Biochemist: The target is a head decoration protein, with this sequence: MAHFDKPAIGVSSPVGRNQYLRSSRGIKYDSYTAAAGAFTEDTYENGVGVDEKIKVLQSGEAMAKITSGADAGKVGPYQVGATDGRADAANLVGLSESYIPSQLNERDVDISVVYEATAVQGWCTIRQADGKRIPLTDTVADALRGKKGLAITFK

The starting binder is a nanobody: QLQLQESGPGLVKPSETLSLTCTVSGGSISTLNYFWGWIRQPPGKGLEWIGHIIVGGTARYNPSLENRVTISVDTSKNQFSLKLSSVTAADTAVYYCARWVLGFTGKLVIDVRGQGTLVTVSS

The predicted pose of the binder on its target:
């Protein structure tokens, strides 16, 4: 069982807002609206035995333009099997600079997306068809490096 | 170092509202990416989640309590609060305020907790 009543001070905070970036130099980003409907809730155990369902945008998620439906023109995570354009590497817009831990449960959220940077590939993610994050694939990394308007190098 | 301190009445009558405040010191409640909230421990029982809130967002509550509970934030005072209405003897517990963070492995982790305050519901 989870146990937290010990009087120890520990660092367990999220680390990694922008940790996927190797350098603060040469970062360029732009603003987009992240569509709440493009996010799957995941289950998070809250340290006291209760599961919470939360839509989370992690920084370093590959982001894609939504091209169809009510959310067309907004962005969401690049996701295998998505039918709204987010499974198409041609629609990639970059890597999320933003970390949005809960607000997507309620509404769309304006975010920053990095389109030029040097990044660590293993700390960037895409989504599987079920909405779970996995490490960025080589195919998506190649698209982020080579697609017109994107200049993300992985080192 | 950030610290949390509970304050409020230690005795509340049945059917009334339990009201607690948590004061944040050594840091700002407005720091992004944290959940601020409450847990309690009834005598002889385990910890029970009451709820938490992100500043600028909506509170999330234990479903068993959600009809009676309100958590709110006052950023100007660096405080957040708990109101639990229509209390009964079953609400007697040690109440703790706490801060959660979404941890590295995708779990919510309590990383700071207050020392707790006993609230007794009694005539």
């Amino acid at each position: 069982m989870a146990h937290f009543d010990k009087p120890a001070i520990g660092v367990s905070s999220p680390v990694g807002r922008n940790q996927y970036l190797r350098s603060s130099r040469g970062i360029k980003y732009d603003s987009y609206t992240a569509a709440a409907g493009a996010f799957t809730e995941d289950t998070y155990e809250n340290g006291v035995g209760v599961d919470e369902k939360i839509k989370v945008l992690q920084s370093g998620e590959a982001m894609a333009k939504i091209t169809s439906g009510a959310d067309a023109g907004k962005v969401g995570p690049y996701q295998v099997g998505a039918t709204d354009g987010r499974a198409d590497a041609a629609n990639l817009v970059g890597l999320s600079e933003s970390y949005i831990p809960s607000q997507l449960n309620e509404r769309d959220v304006d975010i920053s997306v990095v389109y030029e940077a040097t990044a660590v590939q293993g700390w960037c993610t895409i989504r599987q068809a079920d909405g779970k994050r996995i490490p960025l694939t080589d195919t998506v990394a190649d698209a982020l490096r080579g697609k017109k308007g994107l200049a993300i190098t992985f080192k | 170092q950030l610290q949390l301190q509970e304050s409020g009445p230690g005795l509340v009558k049945p059917s009334e509202t339990l009201s607690l405040t948590c004061t944040v010191s050594g840091g700002s409640i407005s720091t992004l990416n944290y959940f601020w909230g409450w847990i309690r421990q009834p005598p002889g029982k385990g910890l029970e989640w009451i709820g938490h809130i992100i500043v600028g967002g909506t509170a999330r509550y234990n479903p068993s309590l959600e009809n009676r509970v309100t958590i709110s934030v006052d950023t100007s005072k660096n405080q957040f609060s708990l109101k639990l209405s229509s209390v009964t003897a079953a609400d007697t517990a040690v109440y703790y305020c706490a801060r959660w963070v979404l941890g590295f492995t995708g779990k919510l982790v309590i990383d700071v907790r207050g020392q707790g305050t006993l609230v007794t519901v009694s005539s």

Where do they meet?

Structural biologist: All structures and binding outcomes here are computed, not measured. Numbering runs sequentially along each chain, without an antibody scheme. The site includes the target's strands and loop from Y44 to V56, and its stretch from Y99 to E106, which runs into a helix. The binder's CDR3 lies against target Y44 and N46, CDR1 meets Y99, P101 and S102, and CDR2 reaches E52 and E106. The binder's framework covers target V48 and V50.

Biochemist: The starting design is our first baseline. True or false: the design with R60Q, W100H and L108R is predicted to bind less tightly.

Structural biologist: True, far less tightly. In the baseline, binder R60 forms a salt bridge with target E52, W100 hydrogen-bonds to the backbone of target N46, and L108 rests against target Y44 and N46. The new design has no reliable placement, and the three effects cannot be separated.

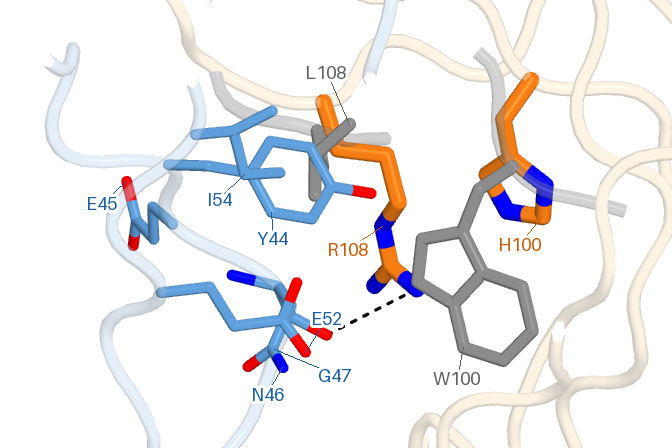
L108R and W100H, with old side chains in gray and new ones in orange, beside target Y44, E45 and N46 in blue. The close-ups each come from a single predicted structure, whose polar contacts are dashed; the text goes by what most predictions agree on, which may be fewer bonds.

Biochemist: Where does the design with N33Y, G57S and R60Y stand relative to the baseline?

Structural biologist: Far behind in predicted binding. Binder N33 originally leans on target Y99, and G57 grazes target E106. Tyrosine at 60 cannot keep the salt bridge to target E52, which may contribute, but the complex is too uncertain to single out a cause.

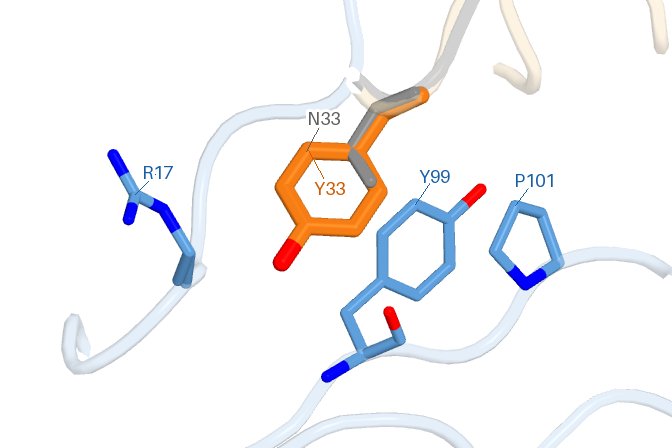
N33Y, laid onto the baseline pose, near target R17, Y99 and P101.

Biochemist: Is combining I54V, L108Y and V109A deleterious to binding?

Structural biologist: Yes, severely, by prediction. Binder I54 sits against target P101, while V109 has no lasting contact. Shortening 54 or putting a ring at 108 could disturb the packing, though there is no dependable new pose to check.

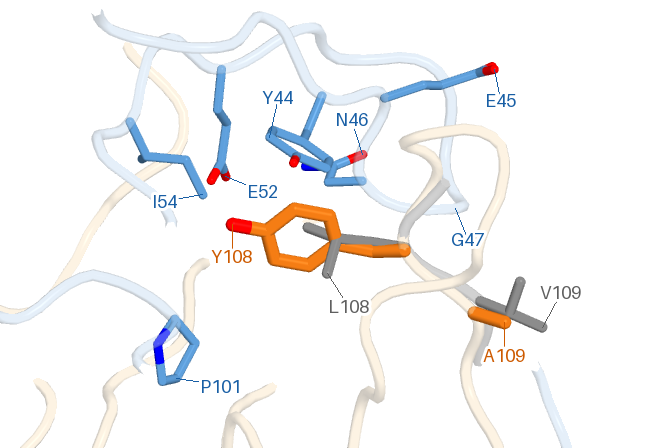
L108Y and V109A near target Y44, N46 and P101.

Biochemist: True or false: L108I alone weakens predicted binding.

Structural biologist: True, and greatly. Besides its side-chain packing, binder L108 makes a backbone hydrogen bond with target E45. Isoleucine is similarly hydrophobic but branches nearer the backbone, which may fit poorly in this particular baseline. Its contacts cannot be assigned with confidence.

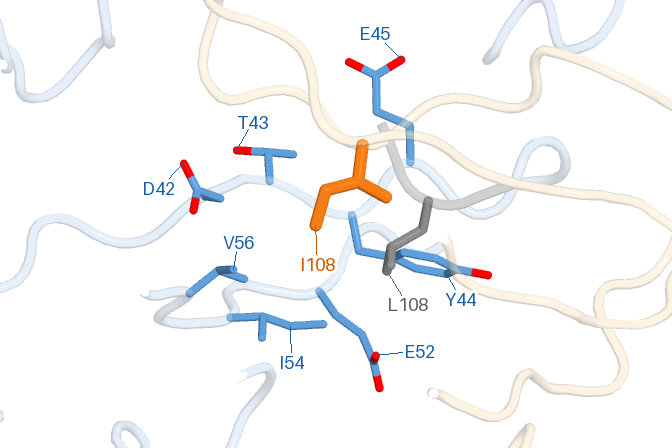
L108I near target Y44, E45 and I54.

Biochemist: Where does F35V stand against the baseline?

Structural biologist: Far behind in modelled binding, with no convincing pose. The ring of binder F35 lies against target P101 and S102. Aromatic faces pack well on proline, and valine is probably too short to replace that surface.

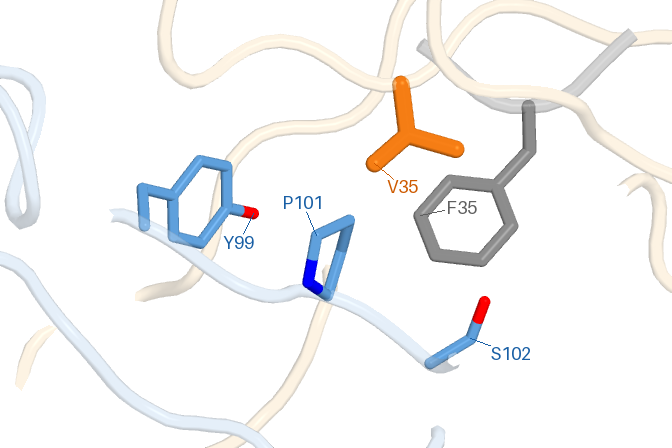
F35V near target Y99, P101 and S102.

Biochemist: Is L102E deleterious?

Structural biologist: Yes, the predicted loss is large. Binder L102 nestles among target Y44, V56 and Y99. Burying a negative charge in that largely nonpolar patch would cost hydration, a plausible explanation, although the design's placement is unresolved.

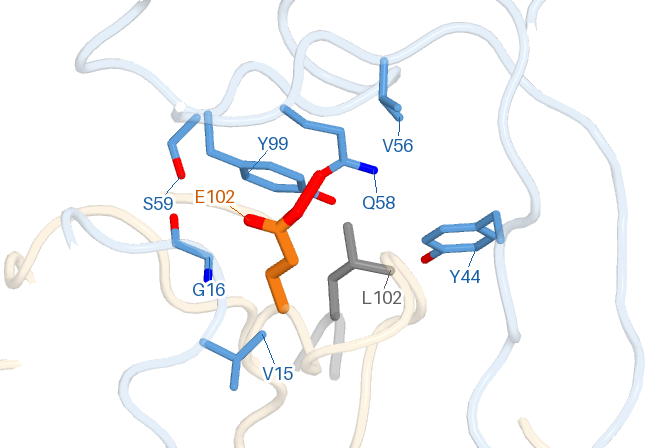
L102E near target Y44, V56 and Y99.

Biochemist: True or false: R60H is expected to bind less tightly than the baseline.

Structural biologist: True, by a wide margin. Binder R60 both pairs with target E52 and hydrogen-bonds to the backbone of target K53. Histidine is shorter and mostly uncharged, so it probably cannot do both jobs. No trustworthy pose emerges.

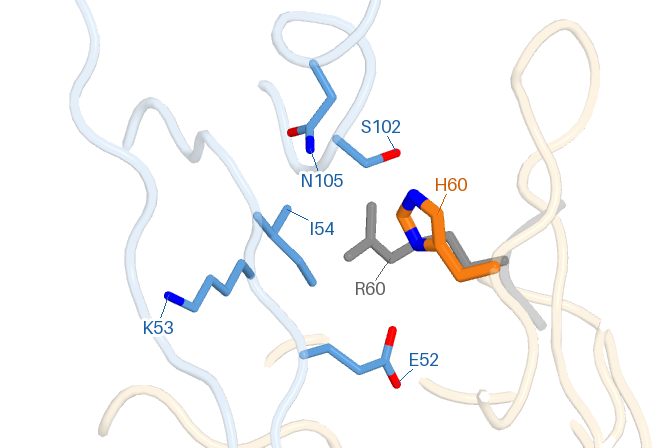
R60H near target E52 and K53.

Biochemist: Where do I54L, G57L and G106R together leave the design?

Structural biologist: Far ahead in predicted binding, and it becomes the baseline. Binder L54 keeps the contact with target P101. L57 lies across target S102, Q103 and E106, where glycine offered almost nothing. Binder G106 only brushed target Y44, whereas R106 presses against target Y44 and D42, forms a salt bridge with D42, and bonds backbone to backbone with E45.

Elsewhere, target P101 gains binder N33 and L102 but loses F35, and binder R60 adds a hydrogen bond to target S102. Both replaced glycines look useful, but this design cannot divide the credit.

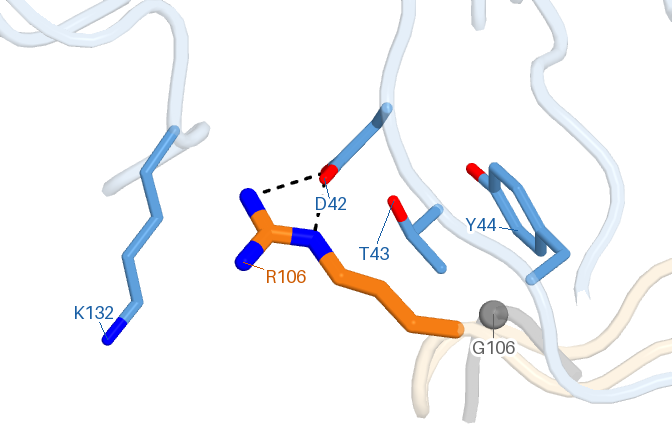
G106R near target D42, Y44 and K132.

Biochemist: Is adding L102N and D111E deleterious?

Structural biologist: No, the pair is predicted to be about neutral, and the baseline stays. Binder N102 loses target V56 but still touches Y44 and P101. Its backbone hydrogen-bonds to target Y99, and its side chain to the backbone of P101. These bonds may offset the lost hydrophobic contact, as may a new one from binder N33 to target Q103. Neither residue at 111 engages the target steadily.

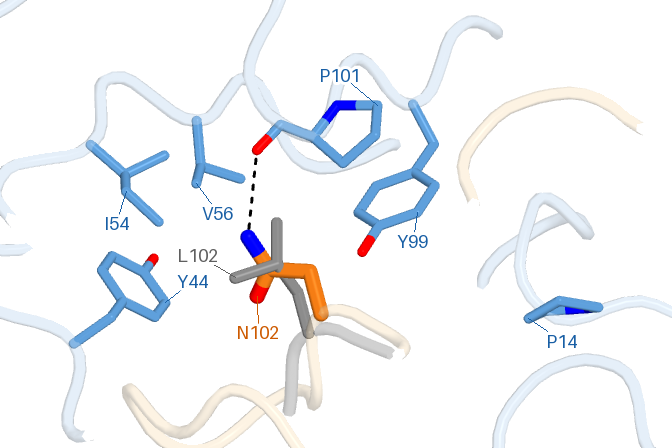
L102N near target Y44, V56, Y99 and P101.

Biochemist: True or false: T58K with L102P lowers predicted affinity.

Structural biologist: True, sharply. Binder T58 holds target E106 through both backbone and side-chain hydrogen bonds. Lysine lacks that short hydroxyl, while proline at 102 constrains CDR3 and removes a backbone hydrogen-bond donor. Either could be responsible, and the predicted pose is too doubtful to decide.

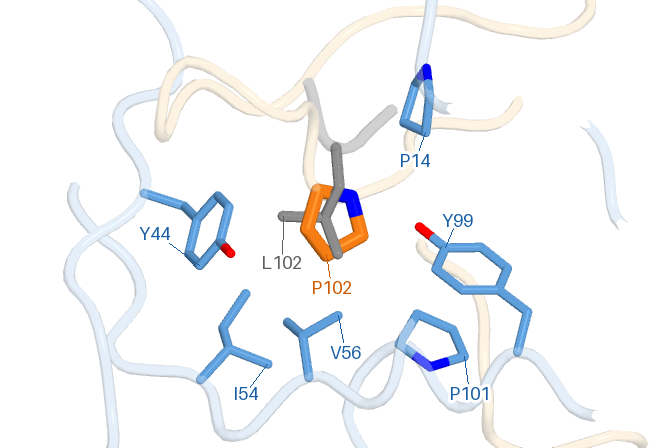
L102P near target Y44, V56 and P101.

Biochemist: Where does F35W stand?

Structural biologist: Ahead in predicted binding, so it joins the baseline. Binder F35 was touching only target S102, while tryptophan reaches P101 too, suggesting that the larger ring covers this spot better. The pose shifts, with some apparent costs: binder R60 loses its bond to target S102, L108 loses a contact with target E52, and R106 approaches the like charge of target K132.

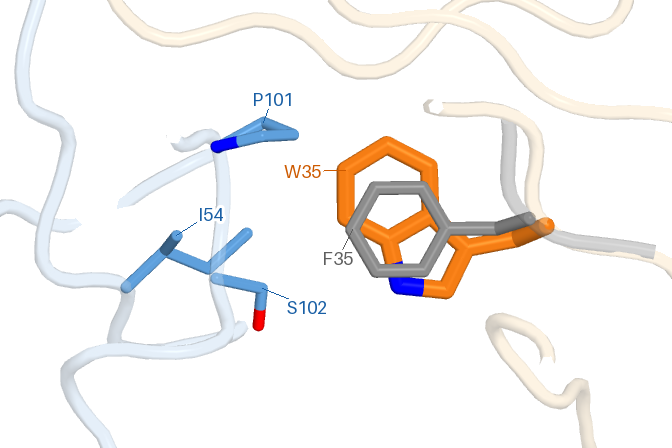
F35W near target I54, P101 and S102.

Biochemist: Is the reversion L57G deleterious?

Structural biologist: Yes, computed binding falls steeply. The binder shifts, and glycine keeps none of leucine's contacts with target S102, Q103 and E106. This single substitution shows that L57 matters in this baseline, probably by covering the start of the target's helix.

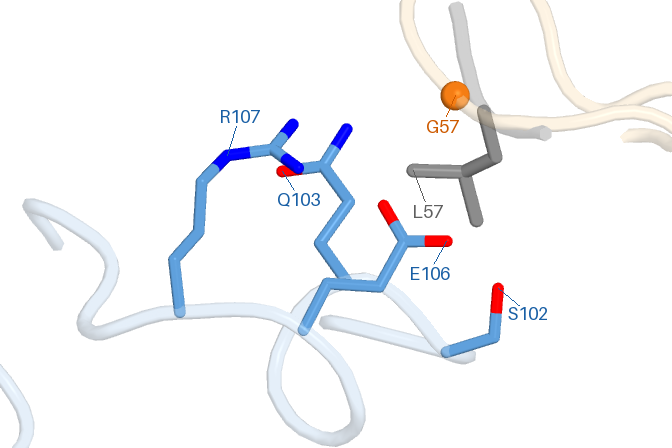
L57G near target S102, Q103 and E106.

Biochemist: True or false: L32G is predicted to bind less tightly than the baseline.

Structural biologist: False; predicted binding is roughly equal, and the baseline is unchanged. Neither leucine nor glycine at this CDR1 position makes a persistent contact with the target here.

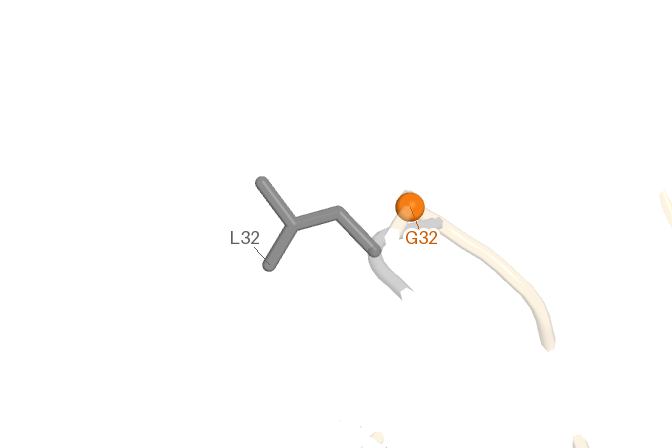
L32G, with no target residue close enough to be drawn.

Biochemist: Where does L32G combined with L108I stand?

Structural biologist: Ahead in modelled binding, and both substitutions enter the baseline. Binder I108 retains leucine's contacts with target E45, N46 and I54, and adds packing against target Y44 and a backbone bond with G47. In the shifted pose, the backbone of binder G32 hydrogen-bonds to target Q103. Binder L54 also reaches Q103 and W35 meets target I54, while binder N33 leaves target P101.

Since L32G alone is neutral, L108I appears to help here, perhaps in cooperation with it. Yet L108I badly hurts the starting design, so its fit seems to depend on the surrounding residues and pose.

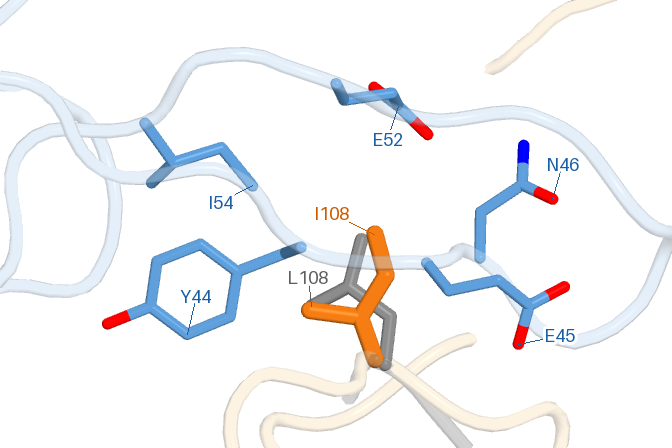
L108I near target Y44, E45, N46 and I54.

Biochemist: Is the combination of T58K, L102I and R106P deleterious?

Structural biologist: Yes, predicted binding is weaker, so the baseline stays. Binder K58 only skims target E106 despite their opposite charges, losing threonine's hydrogen bonds. Binder P106 still touches target Y44 but gives up the salt bridge to D42 and the backbone bond to E45. Binder I102 adds contacts with target I54 and P101 and a backbone bond to Y99. The losses plausibly outweigh the gains, though no substitution is isolated.

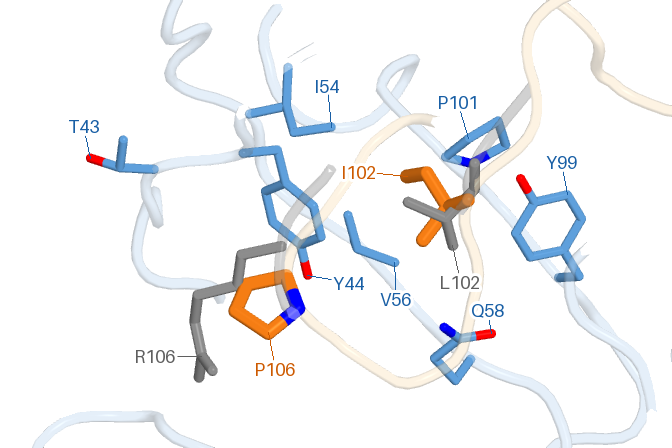
L102I and R106P near target Y44, V56, Y99 and P101.

Biochemist: Which design is best overall?

Structural biologist: The one carrying L32G, F35W, I54L, G57L, G106R and L108I. It has a confidently modelled interface and is predicted to bind far better than the start: QLQLQESGPGLVKPSETLSLTCTVSGGSISTGNYWWGWIRQPPGKGLEWIGHILVGLTARYNPSLENRVTISVDTSKNQFSLKLSSVTAADTAVYYCARWVLGFTRKIVIDVRGQGTLVTVSS

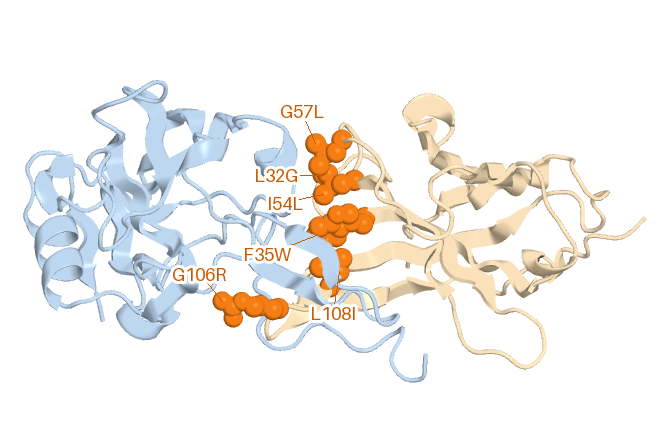
The whole final complex, with the target in pale blue, the binder in pale orange and the substituted side chains as orange spheres.

Biochemist: What does this target want from a binder?

Structural biologist: Around target P101 and the adjoining helix, the predictions favor broad packing: a large aromatic at binder position 35, preferably tryptophan, and leucine at 57. Leucine at binder 54 also fits, though its own contribution is unknown.

The target's acidic residues appear to want well-placed partners: binder R60 for target E52, T58 for target E106, and R106 for target D42. Only R60 has support from a single substitution. Binder L47 and W49 supply hydrophobic framework contacts around target V48, and W100 bonds to the backbone of target N46.

Near target Y44, the predictions favor an uncharged residue at binder 102, with leucine retained and asparagine apparently tolerated. At 108 they favor an aliphatic residue whose backbone pairs with target E45, with the choice of leucine or isoleucine depending on context.

They argue against valine at binder 35, glycine at 57, histidine at 60 and glutamate at 102. Lysine at 58, proline at 102 or 106, and arginine or tyrosine at 108 also look unfavorable, although that evidence comes only from combined substitutions.